# Acyl carrier protein and a nanobody: a review of the interface, position by position

The target is a bacterial acyl carrier protein, a small protein that carries growing fatty acyl chains. The binder is a nanobody, so most of the attention goes to its three CDR loops. Everything here, structures and outcomes alike, is computed; no assay stands behind any of it. Numbering runs sequentially along each chain as shown, not in an antibody scheme.

Target: MTDKTATDITKEIRAFLEENYLLSDDGSKLDENTSLLDEGIIDSTGVLELITFLEDEFGITVEDDEILPENLDSLAKITAYVERKSK

Starting binder: QVQLVESGGGLVQAGGSLRLSCAASGYSLSRYALGWFRQAPGKEREGVAAMDIFGVRALYADSVKGRFTISRDKGKNTVYLQMDSLKPEDTATYYCAATQGSMEFENFDQWGQGTQVTVSS

The starting design has no settled place on the target: the modelling gives no placement worth trusting, so its contacts cannot be listed. Each round below changes the best design so far, the incumbent, and is judged against it.

## CDR1 and CDR2: positions 33 and 52

Round 1 assesses A33T in CDR1 with D52K in CDR2; the binder is predicted to underperform the incumbent, which stays. A33T adds a small polar side chain, and D52K replaces a negative charge with a positive one. Neither the old nor the new binder has a reliable pose, so no contact explains the loss, and the two mutations cannot be separated.

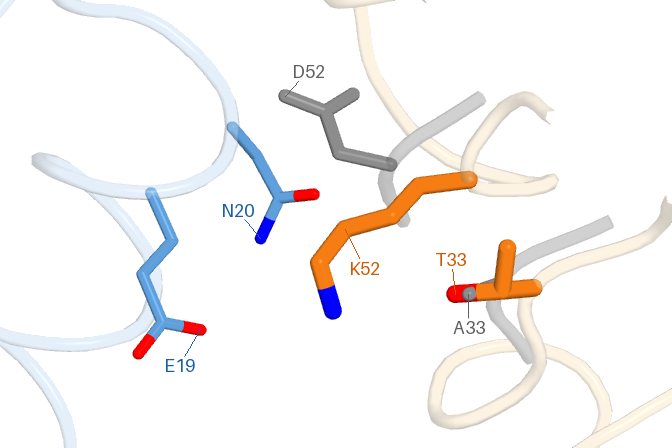
Close-up of A33T and D52K, old side chains gray, new ones orange and target residues E19 and N20 blue, with the old binder laid onto the new pose. Throughout, dashed lines are the polar contacts of just the one model drawn; only those that persist from model to model count as bonds in the text.

Round 2 examines binding to the target for D52E in CDR2 with S102T in CDR3, and the predicted result is a loss relative to the incumbent, which is kept. Both mutations are conservative: D52E keeps the negative charge on a longer side chain, and S102T keeps the hydroxyl and adds a methyl. The pose is again unsettled before and after, so the cause stays open.

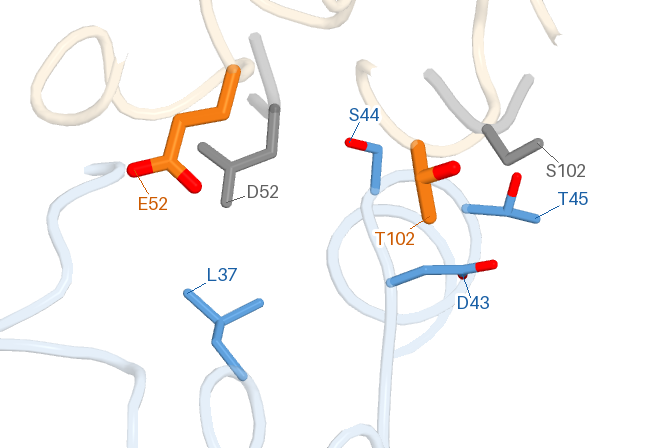
Close-up of D52E and S102T with target residues L37, D43, S44 and T45.

## Position 54 and the loops around it

Round 3 combines R31S in CDR1, F54V in CDR2 and Q100V in CDR3. Basically, the trio pushes predicted binding downward, and the incumbent stays. R31S removes a positive charge, F54V swaps a large aromatic side chain for a small aliphatic one, and Q100V trades a polar side chain for a hydrophobic one. With no dependable pose on either side, the loss cannot be pinned on any of the three.

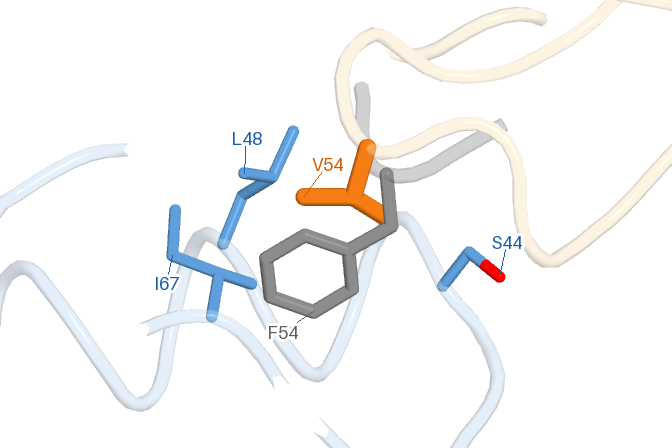
Close-up of F54V with target residues S44, L48 and I67, the old binder laid onto the new pose.

Round 4 pairs A33D in CDR1 with F54L in CDR2. If both are made, binding to the target is likely to be much better, and the pair becomes the new incumbent. The binder now has a well-defined predicted pose. D33 hydrogen-bonds to the target's S44, while L54 settles among the target's L37, V47, I67, L68, P69, L72 and D73. That surface is mostly hydrophobic, which probably suits leucine's compact aliphatic side chain. The two mutations arrive together, so neither earns the gain alone.

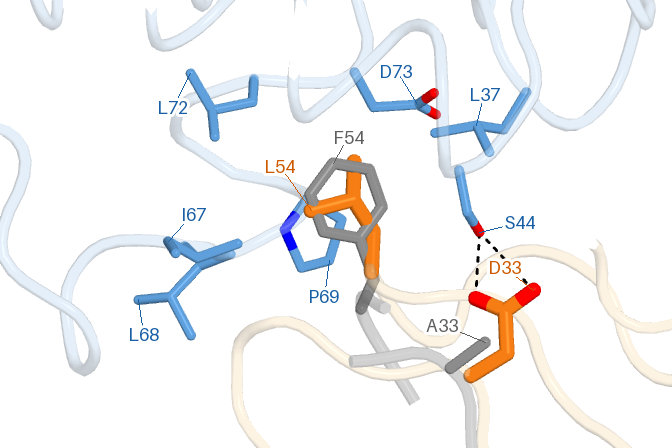
Close-up of A33D and F54L with target residues L37, S44, I67, L68, P69, L72 and D73.

Round 5 tries L54I and R57D in CDR2 with G101A in CDR3. Incorporating them is predicted to reduce affinity sharply, so the incumbent is unchanged. Before the change, L54 fills its hydrophobic site, R57 lies against the target's L37 and D38, and G101 makes only slight contact with S44 and T45. Afterwards the pose is lost. R57D puts a negative charge where the neighbour D38 is already negative, a plausible source of trouble, though the other two mutations may share the blame.

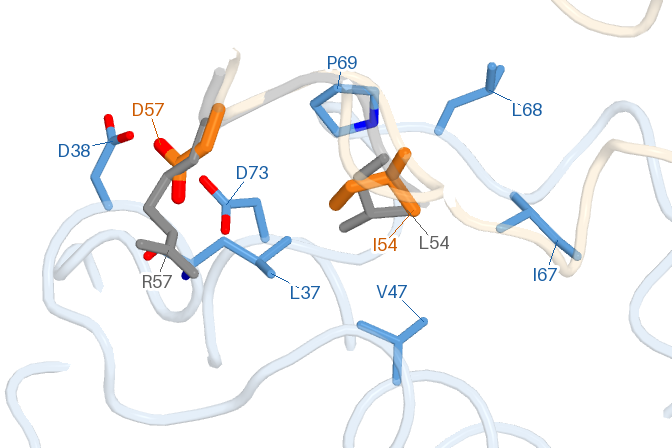
Close-up of L54I and R57D with target residues L37, D38, V47, I67, L68, P69 and D73.

## The tip of CDR1 and the turn of CDR3

Round 6 assesses S30H in CDR1 with Q100V in CDR3; the binder is predicted to outperform the incumbent and replaces it. S30 hydrogen-bonds to the backbone of the target's D64 and rests against that residue; H30 keeps the packing but not the bond. Q100 has only a glancing contact with T45, whereas V100 packs against S44. Elsewhere, the backbone of G101 gains a hydrogen bond to S44, as the backbone of I53 gives one up and R31 loses its bond to the backbone of V62. The gain may reflect better packing by valine, but the pair is not separated.

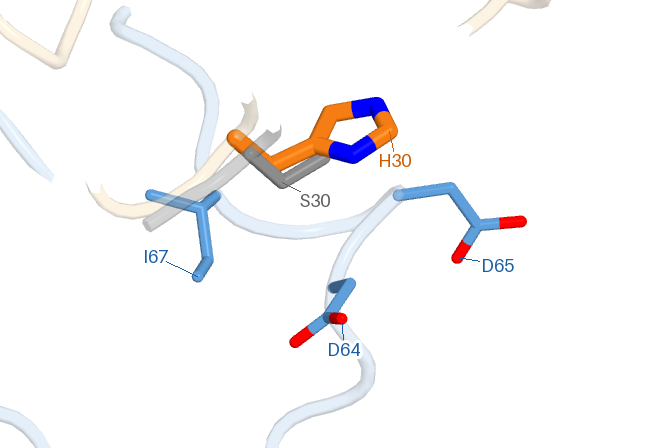
Close-up of S30H with target residues D64, D65 and I67.

Round 7 examines binding for S28R in CDR1, D52G in CDR2 and G101D in CDR3, and the predicted result is a large loss relative to the incumbent, which remains. In the incumbent, S28 hydrogen-bonds to the target's D64, D52 packs on L37, and the backbone of G101 bonds to S44. None of this survives in a trustworthy pose. One possible reason is crowding, since G101D places a side chain where glycine has none, but three changes at once leave the cause unresolved.

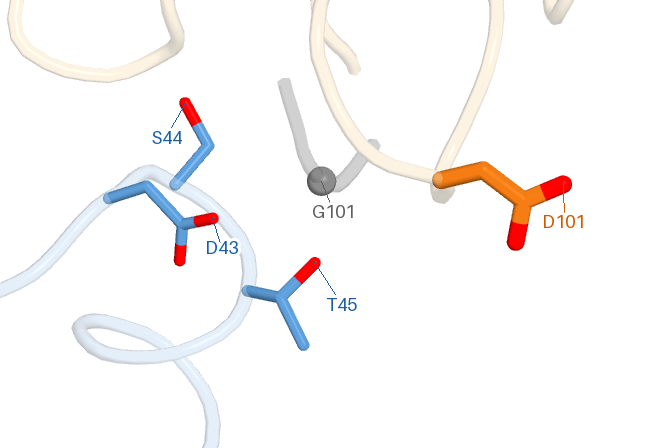
Close-up of G101D with target residues D43, S44 and T45.

## Positions 34, 103 and 104

Round 8 brings L34V in CDR1 together with M103F and E104R in CDR3. Basically, the set pushes predicted binding upward, and it becomes the incumbent. None of the three positions has a lasting contact with the target, before or after. The one listed change lies elsewhere: the binder's K74 loses its salt bridge with the target's E70. The contacts therefore do not explain the gain. An effect on the binder's own loops is possible, but nothing here demonstrates it.

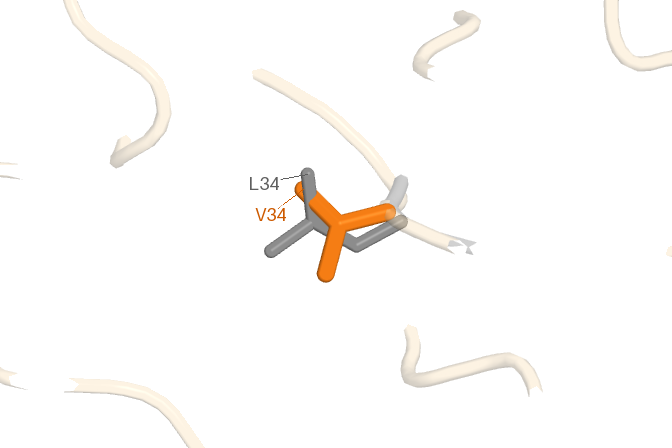
Close-up of L34V, with no target residue close enough to be drawn.

## CDR1 against D64 and S44

Round 9 makes S28H and D33S, both in CDR1. If they are made, binding to the target is likely to be much poorer, and the incumbent holds. S28's hydrogen bond to D64 gives way to packing by H28, while S33 still hydrogen-bonds to S44, as D33 does. The backbone bond to S44 passes from G101 to I53, which also packs on I67. Losing the bond at D64 may matter, but keeping one at position 33 is evidently not enough.

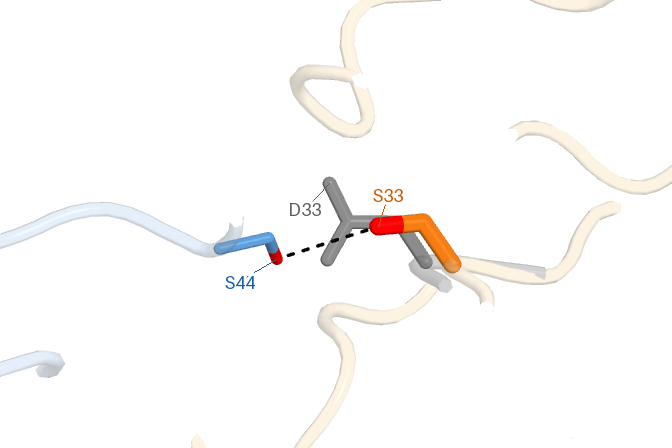
Close-up of D33S with target residue S44.

Round 10 combines S28L in CDR1 with G101A and S102T in CDR3. Incorporating them is predicted to reduce affinity greatly, and the incumbent is kept. L28 cannot replace the hydrogen bond S28 makes to D64, and A101 loses the backbone bond to S44. The light touch at position 102 moves from D43 to T45, and R57 no longer packs on L37 and D38. I53 gains a backbone bond to S44 and K74 regains its salt bridge with E70, yet these do not compensate. A nonpolar leucine beside a charged aspartate is a likely part of the problem.

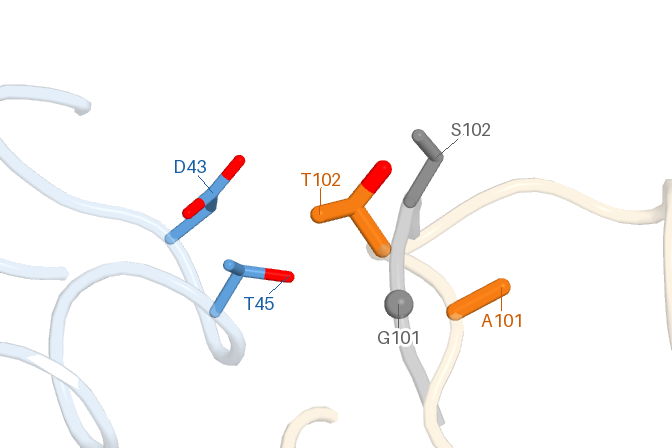
Close-up of G101A and S102T with target residues D43 and T45, the old binder laid onto the new pose.

## CDR2 across the helix, with its CDR1 and CDR3 neighbours

Round 11 assesses D52W in CDR2 with V100Q in CDR3; the binder is predicted to fall far short of the incumbent, which stays. D52 packs on the target's L37, and V100 on S44 and L48. The variant has no settled pose. Tryptophan is far bulkier than aspartate, so a clash of size is a reasonable guess, while glutamine gives up valine's hydrophobic character next to L48. The round does not say which matters more.

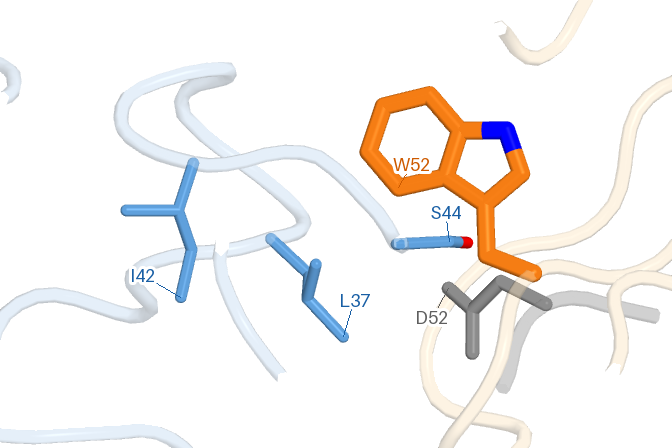
Close-up of D52W with target residues L37, I42 and S44.

Round 12 examines binding for S28N in CDR1 with I53H in CDR2, and the predicted result is a heavy loss relative to the incumbent, which is retained. S28 bonds to D64, and I53 packs on S44, V47 and L48. With both changed, no reliable pose remains. Histidine is more polar than isoleucine and probably suits V47 and L48 less well, though S28N may contribute too.

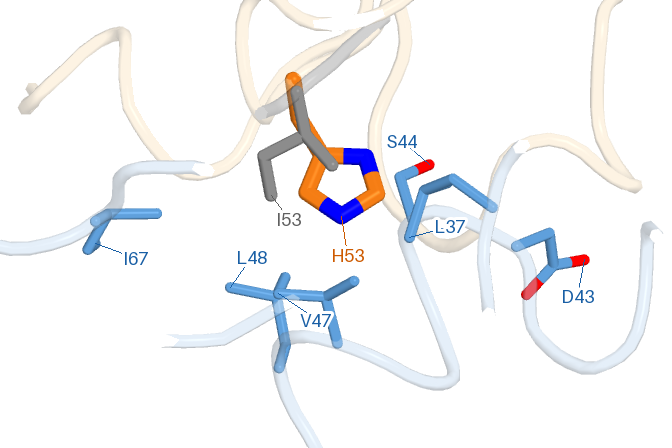
Close-up of I53H with target residues L37, D43, S44, V47, L48 and I67, the variant laid onto the earlier design's pose.

Round 13 takes H30S in CDR1, I53L in CDR2 and V100Q in CDR3. Basically, the trio pushes predicted binding steeply downward, and the incumbent stands. S30 adds a hydrogen bond to the backbone of D64 and still packs there, and L53 keeps the contacts of I53. Q100 retains L48 but loses S44. D52 also leaves L37, and the backbone bond from G101 to S44 disappears, while K74 gains a bond to the backbone of I67. Glutamine's polarity at position 100 is one candidate cause, not an isolated one.

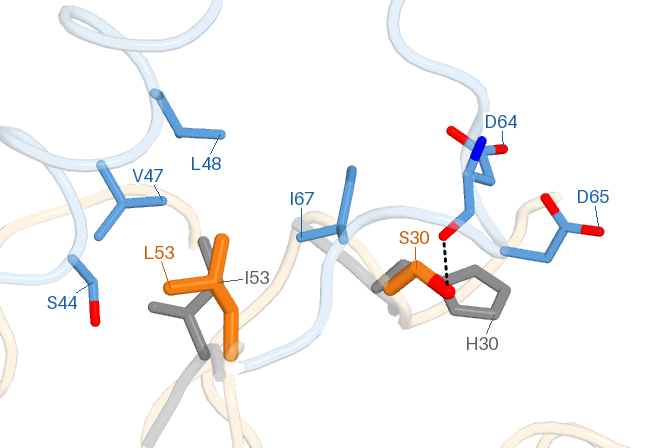
Close-up of H30S and I53L with target residues S44, V47, L48, D64, D65 and I67.

Round 14 joins S28N in CDR1, D52S in CDR2 and S102Q in CDR3. If they are made, binding to the target is likely to be much poorer, so the incumbent carries on. N28 keeps the hydrogen bond to D64 and adds packing, and Q102 touches D43 as faintly as S102 does. S52, however, has no lasting contact, where D52 packs on L37. I53 shifts toward L37 and away from L48, and H30 no longer packs on D64. Asparagine's larger size may disturb this corner, but the bundle leaves that unproven.

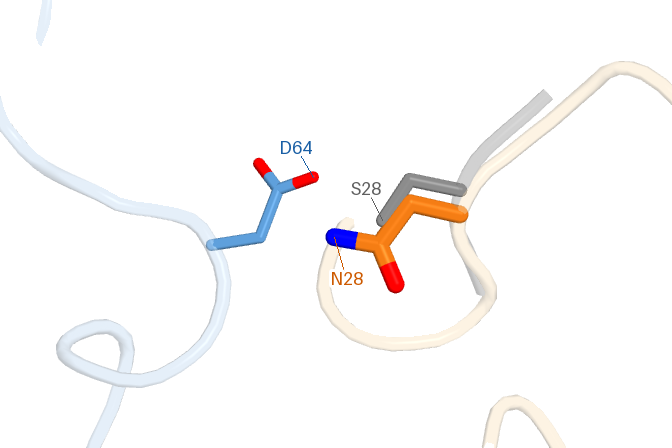
Close-up of S28N with target residue D64.

## The flanks: positions 30, 33, 57 and 101

Round 15 pairs H30L in CDR1 with R57Y in CDR2. Incorporating them is predicted to reduce affinity severely, and the incumbent is unchanged. H30 packs on D64; R57 hydrogen-bonds to the backbone of L37 and packs on L37 and D38. The variant keeps no dependable pose. Tyrosine lacks arginine's positive charge, which plausibly suits the acidic D38, but H30L changes at the same time.

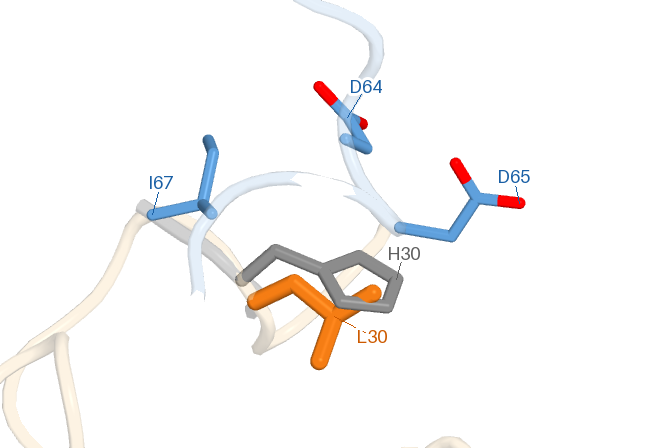
Close-up of H30L with target residues D64, D65 and I67.

Round 16 assesses D33E in CDR1 with G101P in CDR3; the binder is predicted to underperform the incumbent by a wide margin, and the incumbent stays. E33 keeps the hydrogen bond to S44 and adds packing, and P101 packs on S44 and L48. The backbone bond from position 101 to S44 is gone, and I53 forms one instead. More packing does not rescue the design; proline's rigid ring in place of glycine may be a reason, though D33E is not excluded.

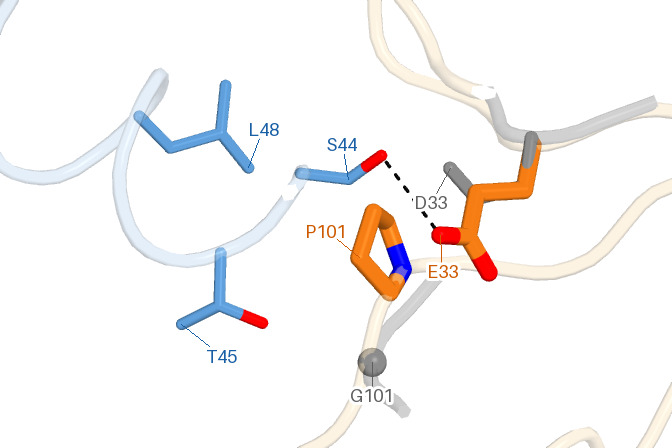
Close-up of D33E and G101P with target residues S44, T45 and L48, the old binder laid onto the new pose.

## The design that stands

The best design is the one from round 8, carrying A33D, F54L, S30H, Q100V, L34V, M103F and E104R. It is predicted to bind far better than the start, with a confident modelled interface.

Final binder: QVQLVESGGGLVQAGGSLRLSCAASGYSLHRYDVGWFRQAPGKEREGVAAMDILGVRALYADSVKGRFTISRDKGKNTVYLQMDSLKPEDTATYYCAATVGSFRFENFDQWGQGTQVTVSS

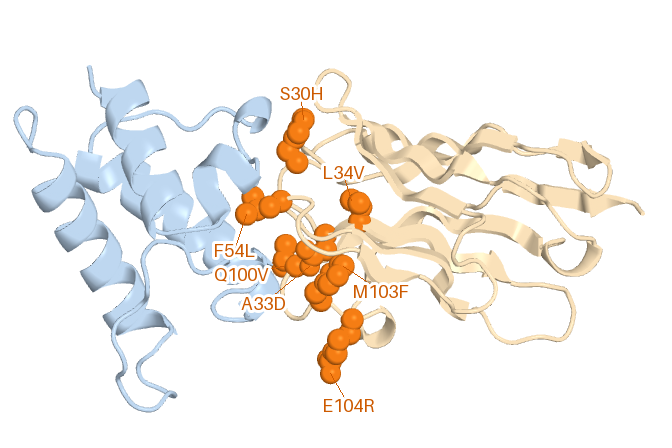
The whole final complex, target pale blue and binder pale orange, with the side chains that differ from the start as orange spheres.

## What this target wants from a binder

The predictions favor a hydrophobic centre in CDR2. Position 54 wants leucine: the designs with phenylalanine or valine have no settled pose, and isoleucine appears only in a losing bundle. I53 packs on S44, V47 and L48; histidine and even the closely similar leucine come with large losses, always in company. V56 also packs on L37, D38, P69 and D73, but is never varied.

Around that centre, polar and charged groups meet the target's acidic and polar residues. R57 is best left as arginine near D38, since aspartate and tyrosine both accompany large losses. R31 forms a salt bridge with D64, and its one replacement, serine, belongs to a losing trio. S28 suits its place by D64; arginine, histidine, leucine and asparagine all fare much worse in combination, so a small hydroxyl side chain looks safest. H30 is favored over serine and leucine in the current design, without being isolated.

At S44, aspartate is the favored residue at position 33, but serine and glutamate keep its hydrogen bond and still lose, so that bond is no guarantee. Position 101 favors glycine: alanine, aspartate and proline all appear in much weaker designs. Where G101's backbone bond to S44 passes to I53, the later variants fare badly, which makes it worth watching. Position 100 favors valine over glutamine once the pose is established.

Position 52 favors aspartate over every replacement tried, though its contact with L37 does not fully say why. The gain from positions 34, 103 and 104 should be kept as a set, because no contact explains it. Above all, avoid judging a mutation by one retained contact: several variants keep theirs and are still predicted to bind far less well.